Interviewer: The target is the nucleoside diphosphate kinase regulator from Saccharospirillum.

Target sequence: MDIEFVISSLDCERLESLIDSAPATVQRNTVELQKKLANATIVPPSSVPGDVVSMNSVVEFELIDSGEPFEMTLVYPREVNGTQSTLSVFAPIGTALLGCRRDAEVSFDHGNGKTSRIRVINIYYQPESSGDMHR

Starting binder: SKELEKELKRLIDEYYIAVKAGAPESVLNSIKERMKKVVEKDPKGEHGSLEGQYRIAIENISQLKYFQ

The predicted pose of the binder on its target:
Amino acid sequence: MDIEFVISSLDCERLESLIDSAPATVQRNTVELQKKLANATIVPPSSVPGDVVSMNSVVEFELIDSGEPFEMTLVYPREVNGTQSTLSVFAPIGTALLGCRRDAEVSFDHGNGKTSRIRVINIYYQPESSGDMHR
Amino acid sequence: SKELEKELKRLIDEYYIAVKAGAPESVLNSIKERMKKVVEKDPKGEHGSLEGQYRIAIENISQLKYFQ
């Protein structure tokens, strides 16, 4: 079945700029994110559906194999904080979540050839639907 | 248990500080091994399992060394 991702033009521009200015190692490790940005439906921030994971969204998701729920804020890499529930969009899990609708199931590669599946359970905060466009 | 989760969170913070400080890979690996030992004490963990927290922390924090 087709997987449809929706990403705001603002998030797309910021992520592409970040990747373009990053070291070669980061560019190699973000190929899946780059493919998602190239293939996603790009819309103005005001047109992002409220049930889509965007940058700075607070997302509840589940690791399907274990049934483990997590609630995290999807953030840019430098905003990861070891004392808060932040998840880098450059981490495999974060890349998998970006642009997903509520209830979507997506796979990610752990980087060791092993894959896992995650399910988006809920989105508790999304900047676009909250009128907060600064992030 | 809550005591194991507290210890894992302390080690995650230690790992974060070490990565931000540019610590050698041997130091980073030592901290990761200590985290793994805590996770092994509760392999099936209650909700929000320690293994999931460990995996997410590694993916999140290790990439920071490229954005210093």
């Amino acid at each position: 079945m087709d997987i449809e991702f929706v990403i705001s033009s603002l998030d797309c521009e910021r992520l592409e700029s970040l990747i373009d200015s990053a070291p070669a190692t980061v560019q190699r490790n973000t190929v899946e994110l780059q493919k998602k940005l190239a293939n996603a439906t790009i819309v103005p921030p005001s047109s992002v559906p409220g049930d889509v994971v965007s940058m700075n969204s607070v997302v509840e998701f589940e690791l399907i194999d274990s049934g483990e729920p997590f609630e995290m804020t999807l953030v840019y890499p430098r905003e990861v904080n070891g004392t808060q529930s932040t998840l880098s969009v450059f981490a495999p899990i974060g890349t998998a979540l970006l642009g997903c609708r509520r209830d979507a199931e997506v796979s990610f590669d752990h980087g060791n050839g092993k894959t896992s599946r995650i399910r988006v359970i809920n989105i508790y905060y999304q900047p676009e639907s909250s009128g907060d466009m600064h992030r | 248990s809550k005591e194991l989760e507290k210890e894992l969170k302390r080690l995650i913070d230690e790992y974060y500080i070490a990565v931000k400080a540019g610590a050698p890979e041997s130091v980073l690996n030592s901290i990761k091994e200590r985290m793994k030992k805590v996770v092994e004490k509760d392999p099936k963990g209650e909700h929000g399992s320690l293994e999931g927290q460990y995996r997410i922390a590694i993916e999140n924090i290790s990439q920071l060394k490229y954005f210093q």

Designer: All structures and binding effects here are computed, and none is measured.

Interviewer: The first trial puts G52K+I56D into the starting binder, our reference. Is it predicted to bind worse?

Designer: Yes, far worse, with no reliable pose. Both positions are in the binder's third helix. I56 packs against the target's F61, F70, M72 and I93, while G52 grazes its L63 and F70. Charges probably suit this greasy patch poorly, though I can't divide the blame.

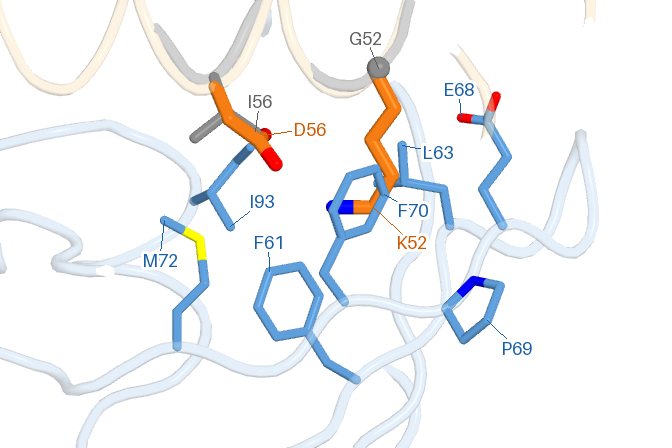
G52K+I56D laid onto the earlier pose near target F61, F70, M72 and I93, with old side chains gray, new ones orange and target residues blue. Each close-up shows one of several predicted models, with close polar atoms joined by dashes; the discussion ignores those that don't recur across predictions.

Interviewer: Is E59D, in the same helix, expected to enhance or reduce affinity?

Designer: Neither, so the reference stays. E59 lies against the target's P92 and I93. The shorter aspartate keeps the charge and reaches only P92, which suggests that the I93 contact is dispensable here.

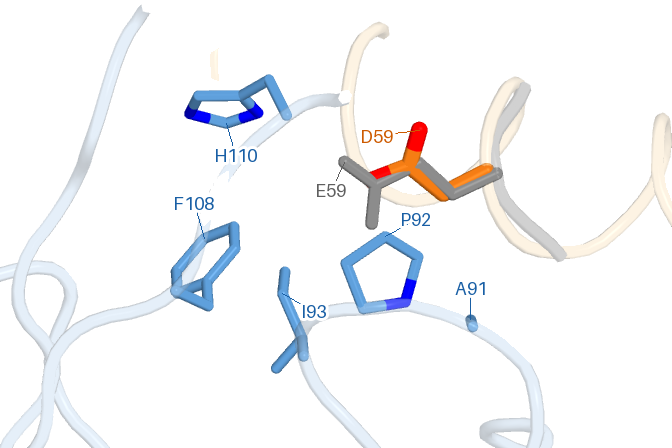
E59D beside target P92, I93 and H110.

Interviewer: Would N60D+L64I+F67P bind less well than the reference?

Designer: Yes, far less well in the prediction, and its placement is uncertain. In the third helix, N60 hydrogen-bonds to the target backbone at T86 and S88, and L64 touches target V80. F67, in the loop beyond, rests against target L18, V26, P77, R78 and F90. Losing the amide's donor group or the aromatic ring could each be costly.

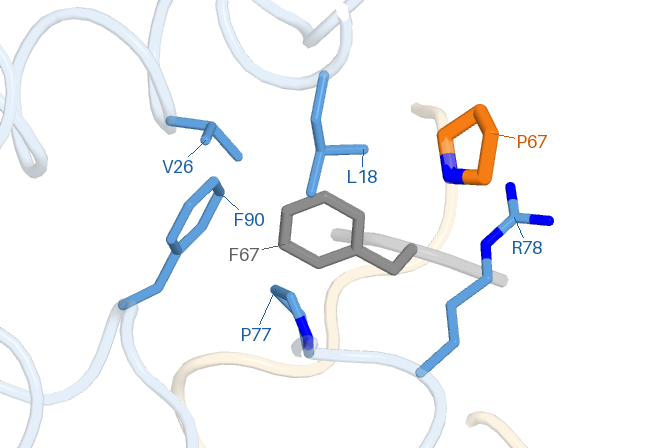
F67P laid onto the earlier pose near target L18, V26, P77 and F90.

Interviewer: Is complex formation favoured or disfavoured by E59T?

Designer: The model disfavours it and finds no dependable pose to replace glutamate's packing on target P92 and I93. Since aspartate is tolerated, shortness alone seems an unlikely cause. Threonine's missing charge, or its branching, which helices dislike, may matter.

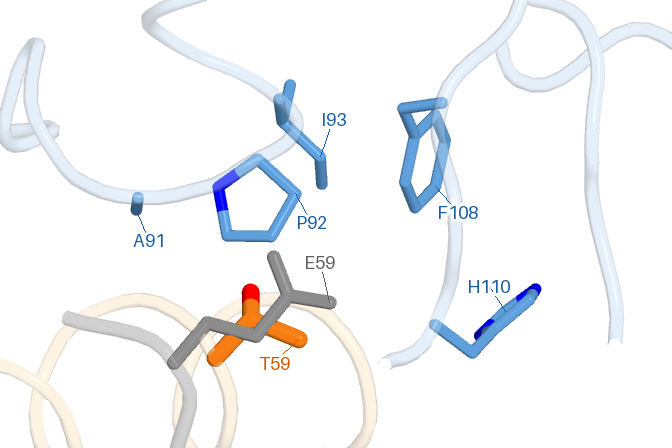
E59T beside target P92, I93 and H110.

Interviewer: Can I order N60P+Q63M without worrying about losing binding?

Designer: No, predicted binding drops sharply, and no pose is convincing. The binder's Q63, also in the third helix, only brushes target P77, V80, S88 and F90. Proline removes N60's hydrogen-bonding amide and may kink the helix, so I suspect it more, without being able to clear methionine.

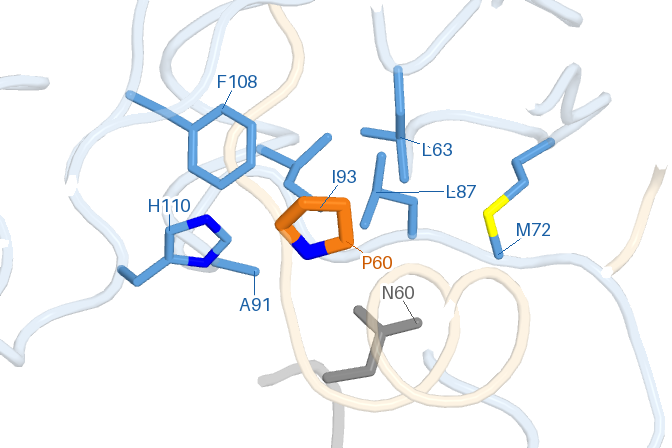
N60P laid onto the earlier pose near target M72, L87 and A91.

Interviewer: Does N60T alone retain less predicted affinity?

Designer: Yes, plainly less, and the pose becomes unreliable. This isolates position 60, where asparagine packs on target V80 and L87 while bonding to the backbone of T86 and S88. Threonine is polar too, but its shorter side chain probably cannot reproduce the amide's geometry.

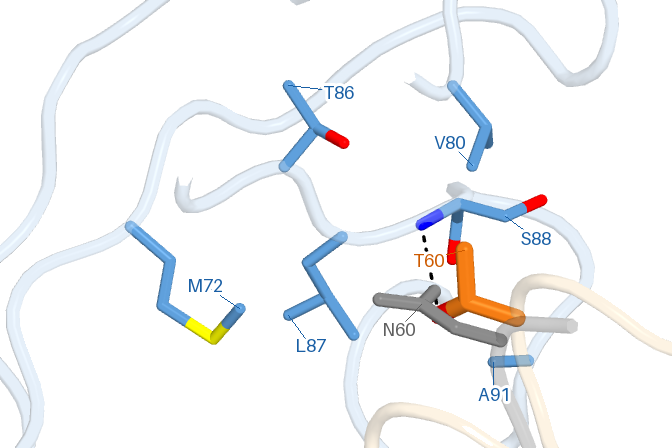
N60T beside target V80, T86, L87 and S88.

Interviewer: Is S49P+R55H+N60F going to bind worse?

Designer: Yes, the prediction is far worse, with no trustworthy arrangement. Early in the third helix, S49 makes a backbone hydrogen bond to target E68, and R55 leans on target H110. Proline has no backbone NH, histidine has less reach, and phenylalanine cannot make N60's side-chain bonds. Any of these could contribute.

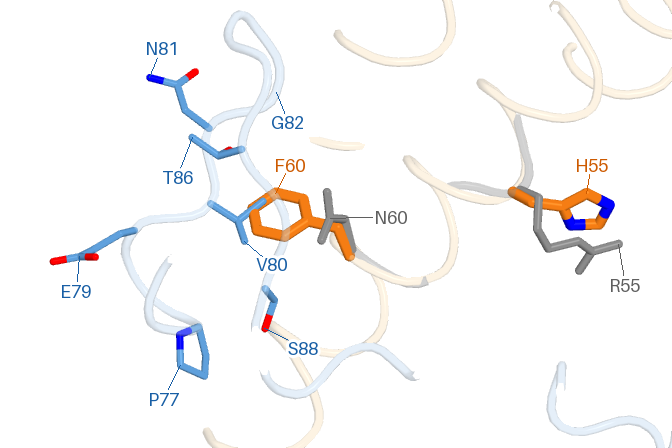
N60F and R55H laid onto the earlier pose, with target V80, T86 and S88.

Interviewer: Should R55Q+N60Y enhance or reduce affinity?

Designer: I expect a large reduction, and the model cannot place the binder with confidence. Glutamine removes the charge beside target H110. Tyrosine can form hydrogen bonds, but its hydroxyl sits beyond a bulky ring, probably too far out to replace N60 against target T86 and S88.

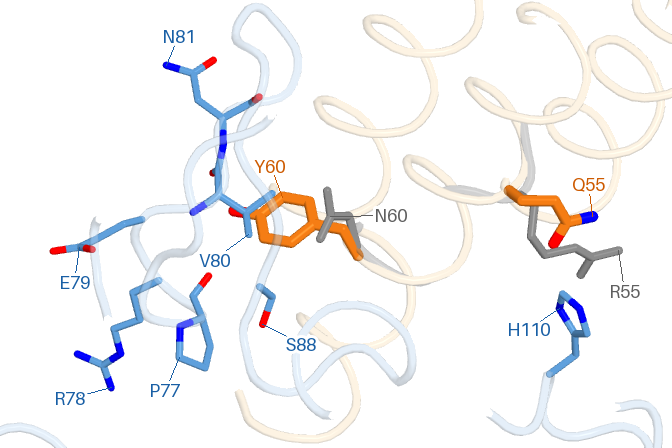
N60Y and R55Q laid onto the earlier pose, with target V80, S88 and H110.

Interviewer: Would I56L+N60Y bind less well than the reference?

Designer: Yes, far less well by prediction, again without a settled pose. Leucine keeps position 56 hydrophobic for the target patch around F70 and M72, so the shared N60Y is the likelier culprit, though leucine is untested alone. Every variant replacing N60 has fared worse, and the starting binder remains the reference.

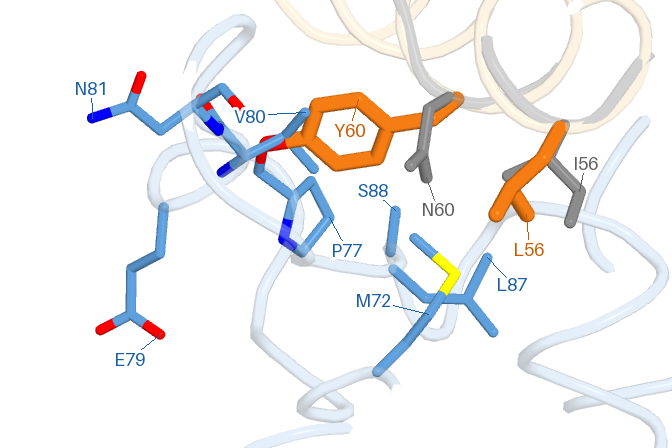
N60Y and I56L laid onto the earlier pose, with target M72, V80, L87 and S88.

Interviewer: Is complex formation favoured or disfavoured by Y16V+K20R+R55M?

Designer: It is predicted to be favoured, and this becomes the reference. In the binder's first helix, K20 has no stable contact, whereas R20 packs on target R78 and hydrogen-bonds to the backbone of P77, R78 and V80. Arginine's broad, donor-rich tip suits a run of backbone carbonyls. V16 keeps tyrosine's contact with target N81 but loses G82, which binder I12 and D13 now meet. M55 leaves target H110 and just grazes L63. Arginine is an appealing explanation, but it isn't isolated.

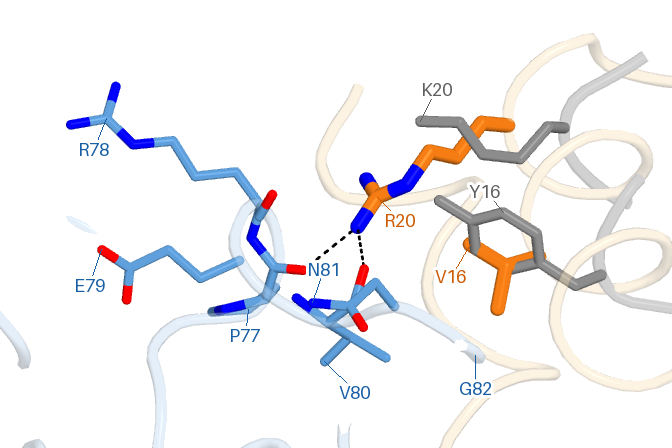
Y16V and K20R beside target P77, R78, V80, N81 and G82.

Interviewer: Can I order E46P+I61A without risking binding?

Designer: Yes, predicted binding improves, and both edits carry forward. The binder's loop residue E46 only skims target E68, and its third-helix I61 skims target V80. Neither replacement makes a lasting contact. Elsewhere, M55 settles against target L63 and I93, while some first-helix contacts fade. Proline might stiffen the loop or remove repulsion from E68, but the contacts don't establish a cause.

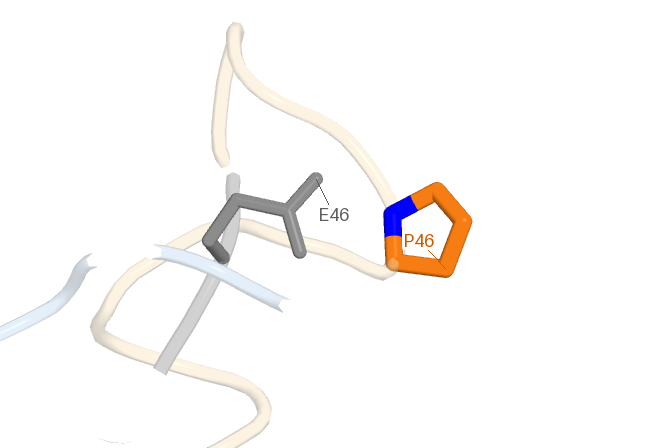
E46P with the old binder laid onto the new pose, and no target residue near enough to draw.

Interviewer: Does R20K+Q63Y retain less affinity than this reference?

Designer: Yes, the model gives it less, so neither edit stays. Lysine keeps the hydrogen bond to target V80 but loses those to P77 and R78. Binder Y63 adds target V26 to glutamine's N29 contact, while binder L64 and Y66 lose their packing on P77 and T25. That fits a role for arginine, although tyrosine may also disturb its neighbours.

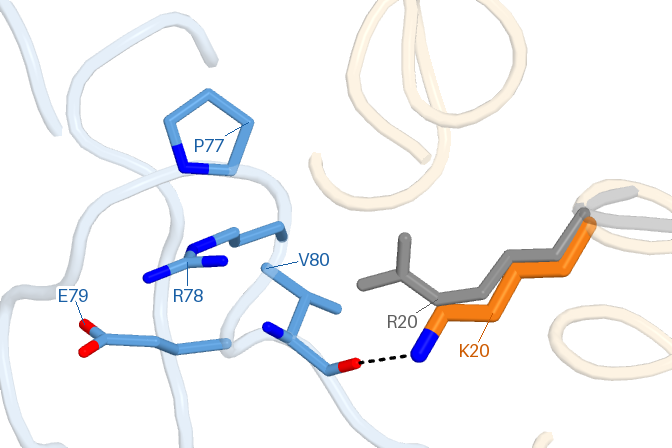
R20K beside target P77, R78 and V80.

Interviewer: Is V16Y going to bind worse?

Designer: No, it is predicted to bind better and becomes the reference. Valine hardly reaches the target's V80, N81 and G82 loop, whereas the restored tyrosine lies against all of it. Binder D13 also regains its hydrogen bond to the G82 backbone. The earlier improvement may therefore have come despite Y16V.

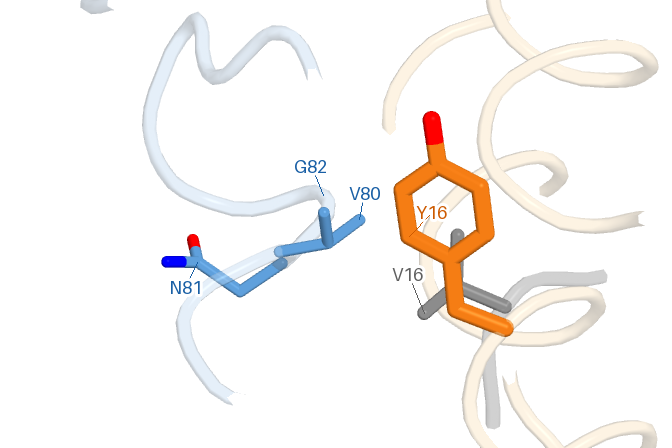
V16Y beside target V80, N81 and G82.

Interviewer: Is I56V expected to enhance or reduce affinity?

Designer: It is expected to reduce it. Valine still touches target F70 and M72 but loses I93. Binder E59 gains packing and a backbone hydrogen bond there, evidently without compensating. Isoleucine's extra carbon seems to help fill this hydrophobic patch.

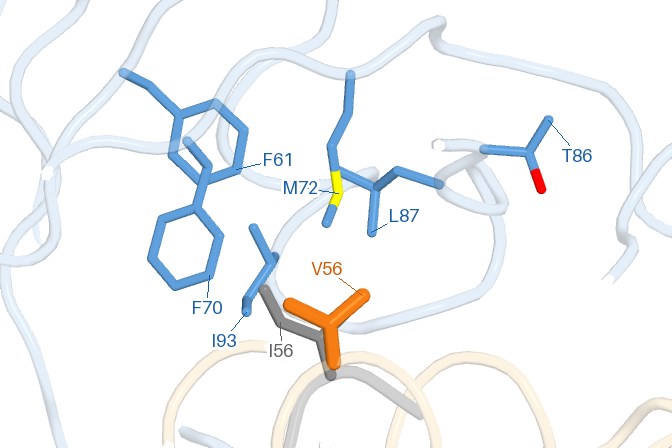
I56V beside target F70, M72 and I93.

Interviewer: Would Y16H bind less well than the reference?

Designer: Yes, less well in the model. Histidine keeps target V80 but loses N81 and G82, and binder D13's hydrogen bond to G82 disappears, despite new contacts nearby. With valine also weaker, I infer that this loop prefers a larger ring.

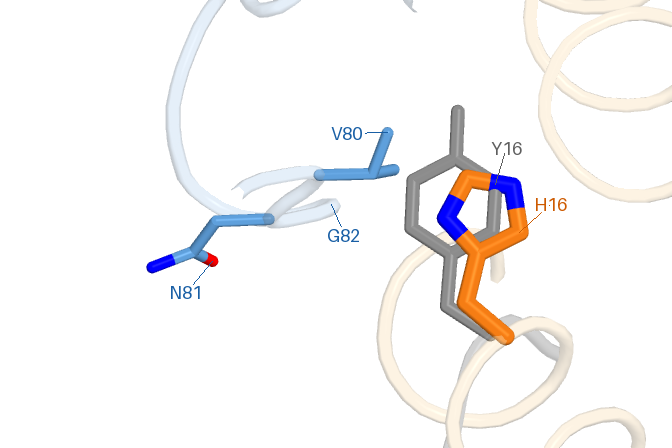
Y16H beside target V80, N81 and G82.

Interviewer: Is complex formation favoured or disfavoured by G52L+M55R?

Designer: The prediction strongly disfavours it. Leucine gains packing on target L63, F70 and I93, but arginine gives up methionine's hold on L63 and I93 and only brushes H110. Binder I56 loses target F70, and R20 loses its bond to P77. Leucine may wedge the helix away, or arginine may suit this greasy surface poorly. Added contacts at one position can accompany losses across the interface.

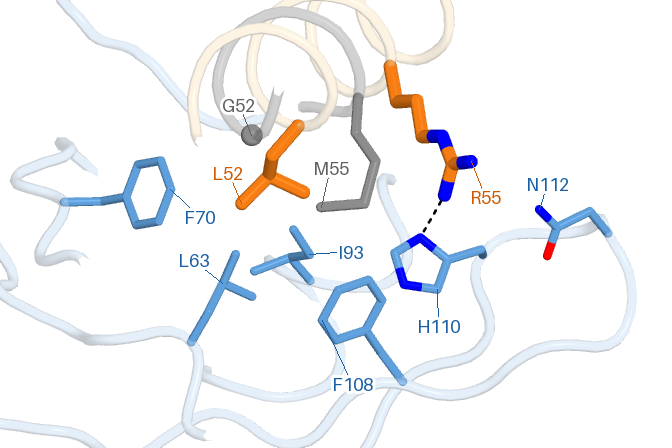
G52L and M55R beside target L63, F70, I93 and H110.

Interviewer: Can I order G48K+Q63I+F67I without worrying about losing binding?

Designer: No, expect a large drop. Binder loop position 48 scarcely meets target E68 either way. I63 keeps target N29 and trades V26 for F90. I67 keeps V26, P77 and F90 but no longer reaches L18, and binder Y66 loses target P23. The missing aromatic ring is a plausible cause, though the edits aren't separated.

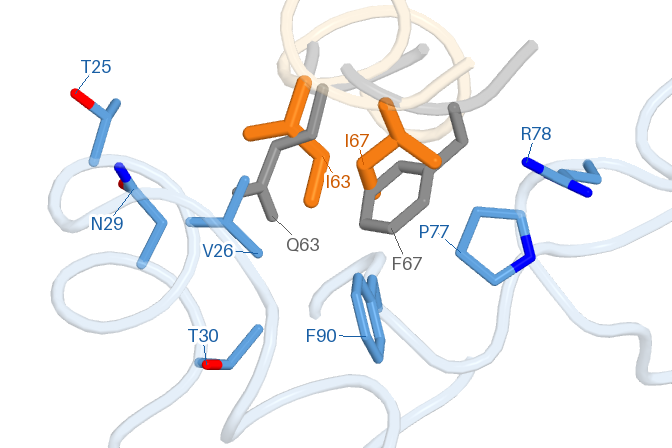
F67I and Q63I beside target V26, N29, P77 and F90.

Interviewer: Which design is best overall?

Designer: The reference established by V16Y. It differs from the start by K20R+E46P+R55M+I61A, has a confidently modelled interface and is predicted to bind far better.

Final binder: SKELEKELKRLIDEYYIAVRAGAPESVLNSIKERMKKVVEKDPKGPHGSLEGQYMIAIENASQLKYFQ

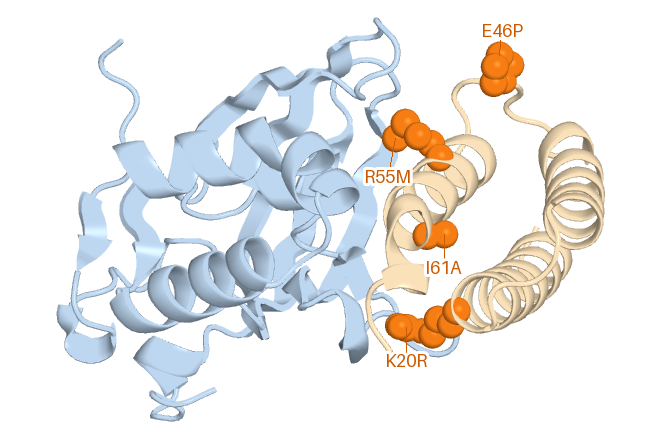
The final complex, with the target pale blue, the binder pale orange and side chains that differ from the start as orange spheres.

Interviewer: What does this target want from a binder?

Designer: The predictions favour a hydrophobic third-helix face alongside well-placed hydrogen bonds to the target's backbone. Single edits give the clearest support: asparagine at binder position 60 for target T86 and S88, isoleucine at 56 for F70, M72 and I93, and tyrosine at 16 for the V80 to G82 loop. Position 59, beside target P92, accepted either acidic residue in the starting binder.

Combined edits suggest arginine at 20 for the target backbone around R78, methionine at 55 for L63 and I93, and phenylalanine at 67 for L18, V26, P77 and F90. They also favour keeping glycine at 52, glutamine at 63 and the pair P46 and A61.

The predictions argue against replacing N60, shrinking I56 or Y16, or putting threonine at 59. Less certainly, they discourage charge in the hydrophobic patch, bulk at 52 and proline within the third helix.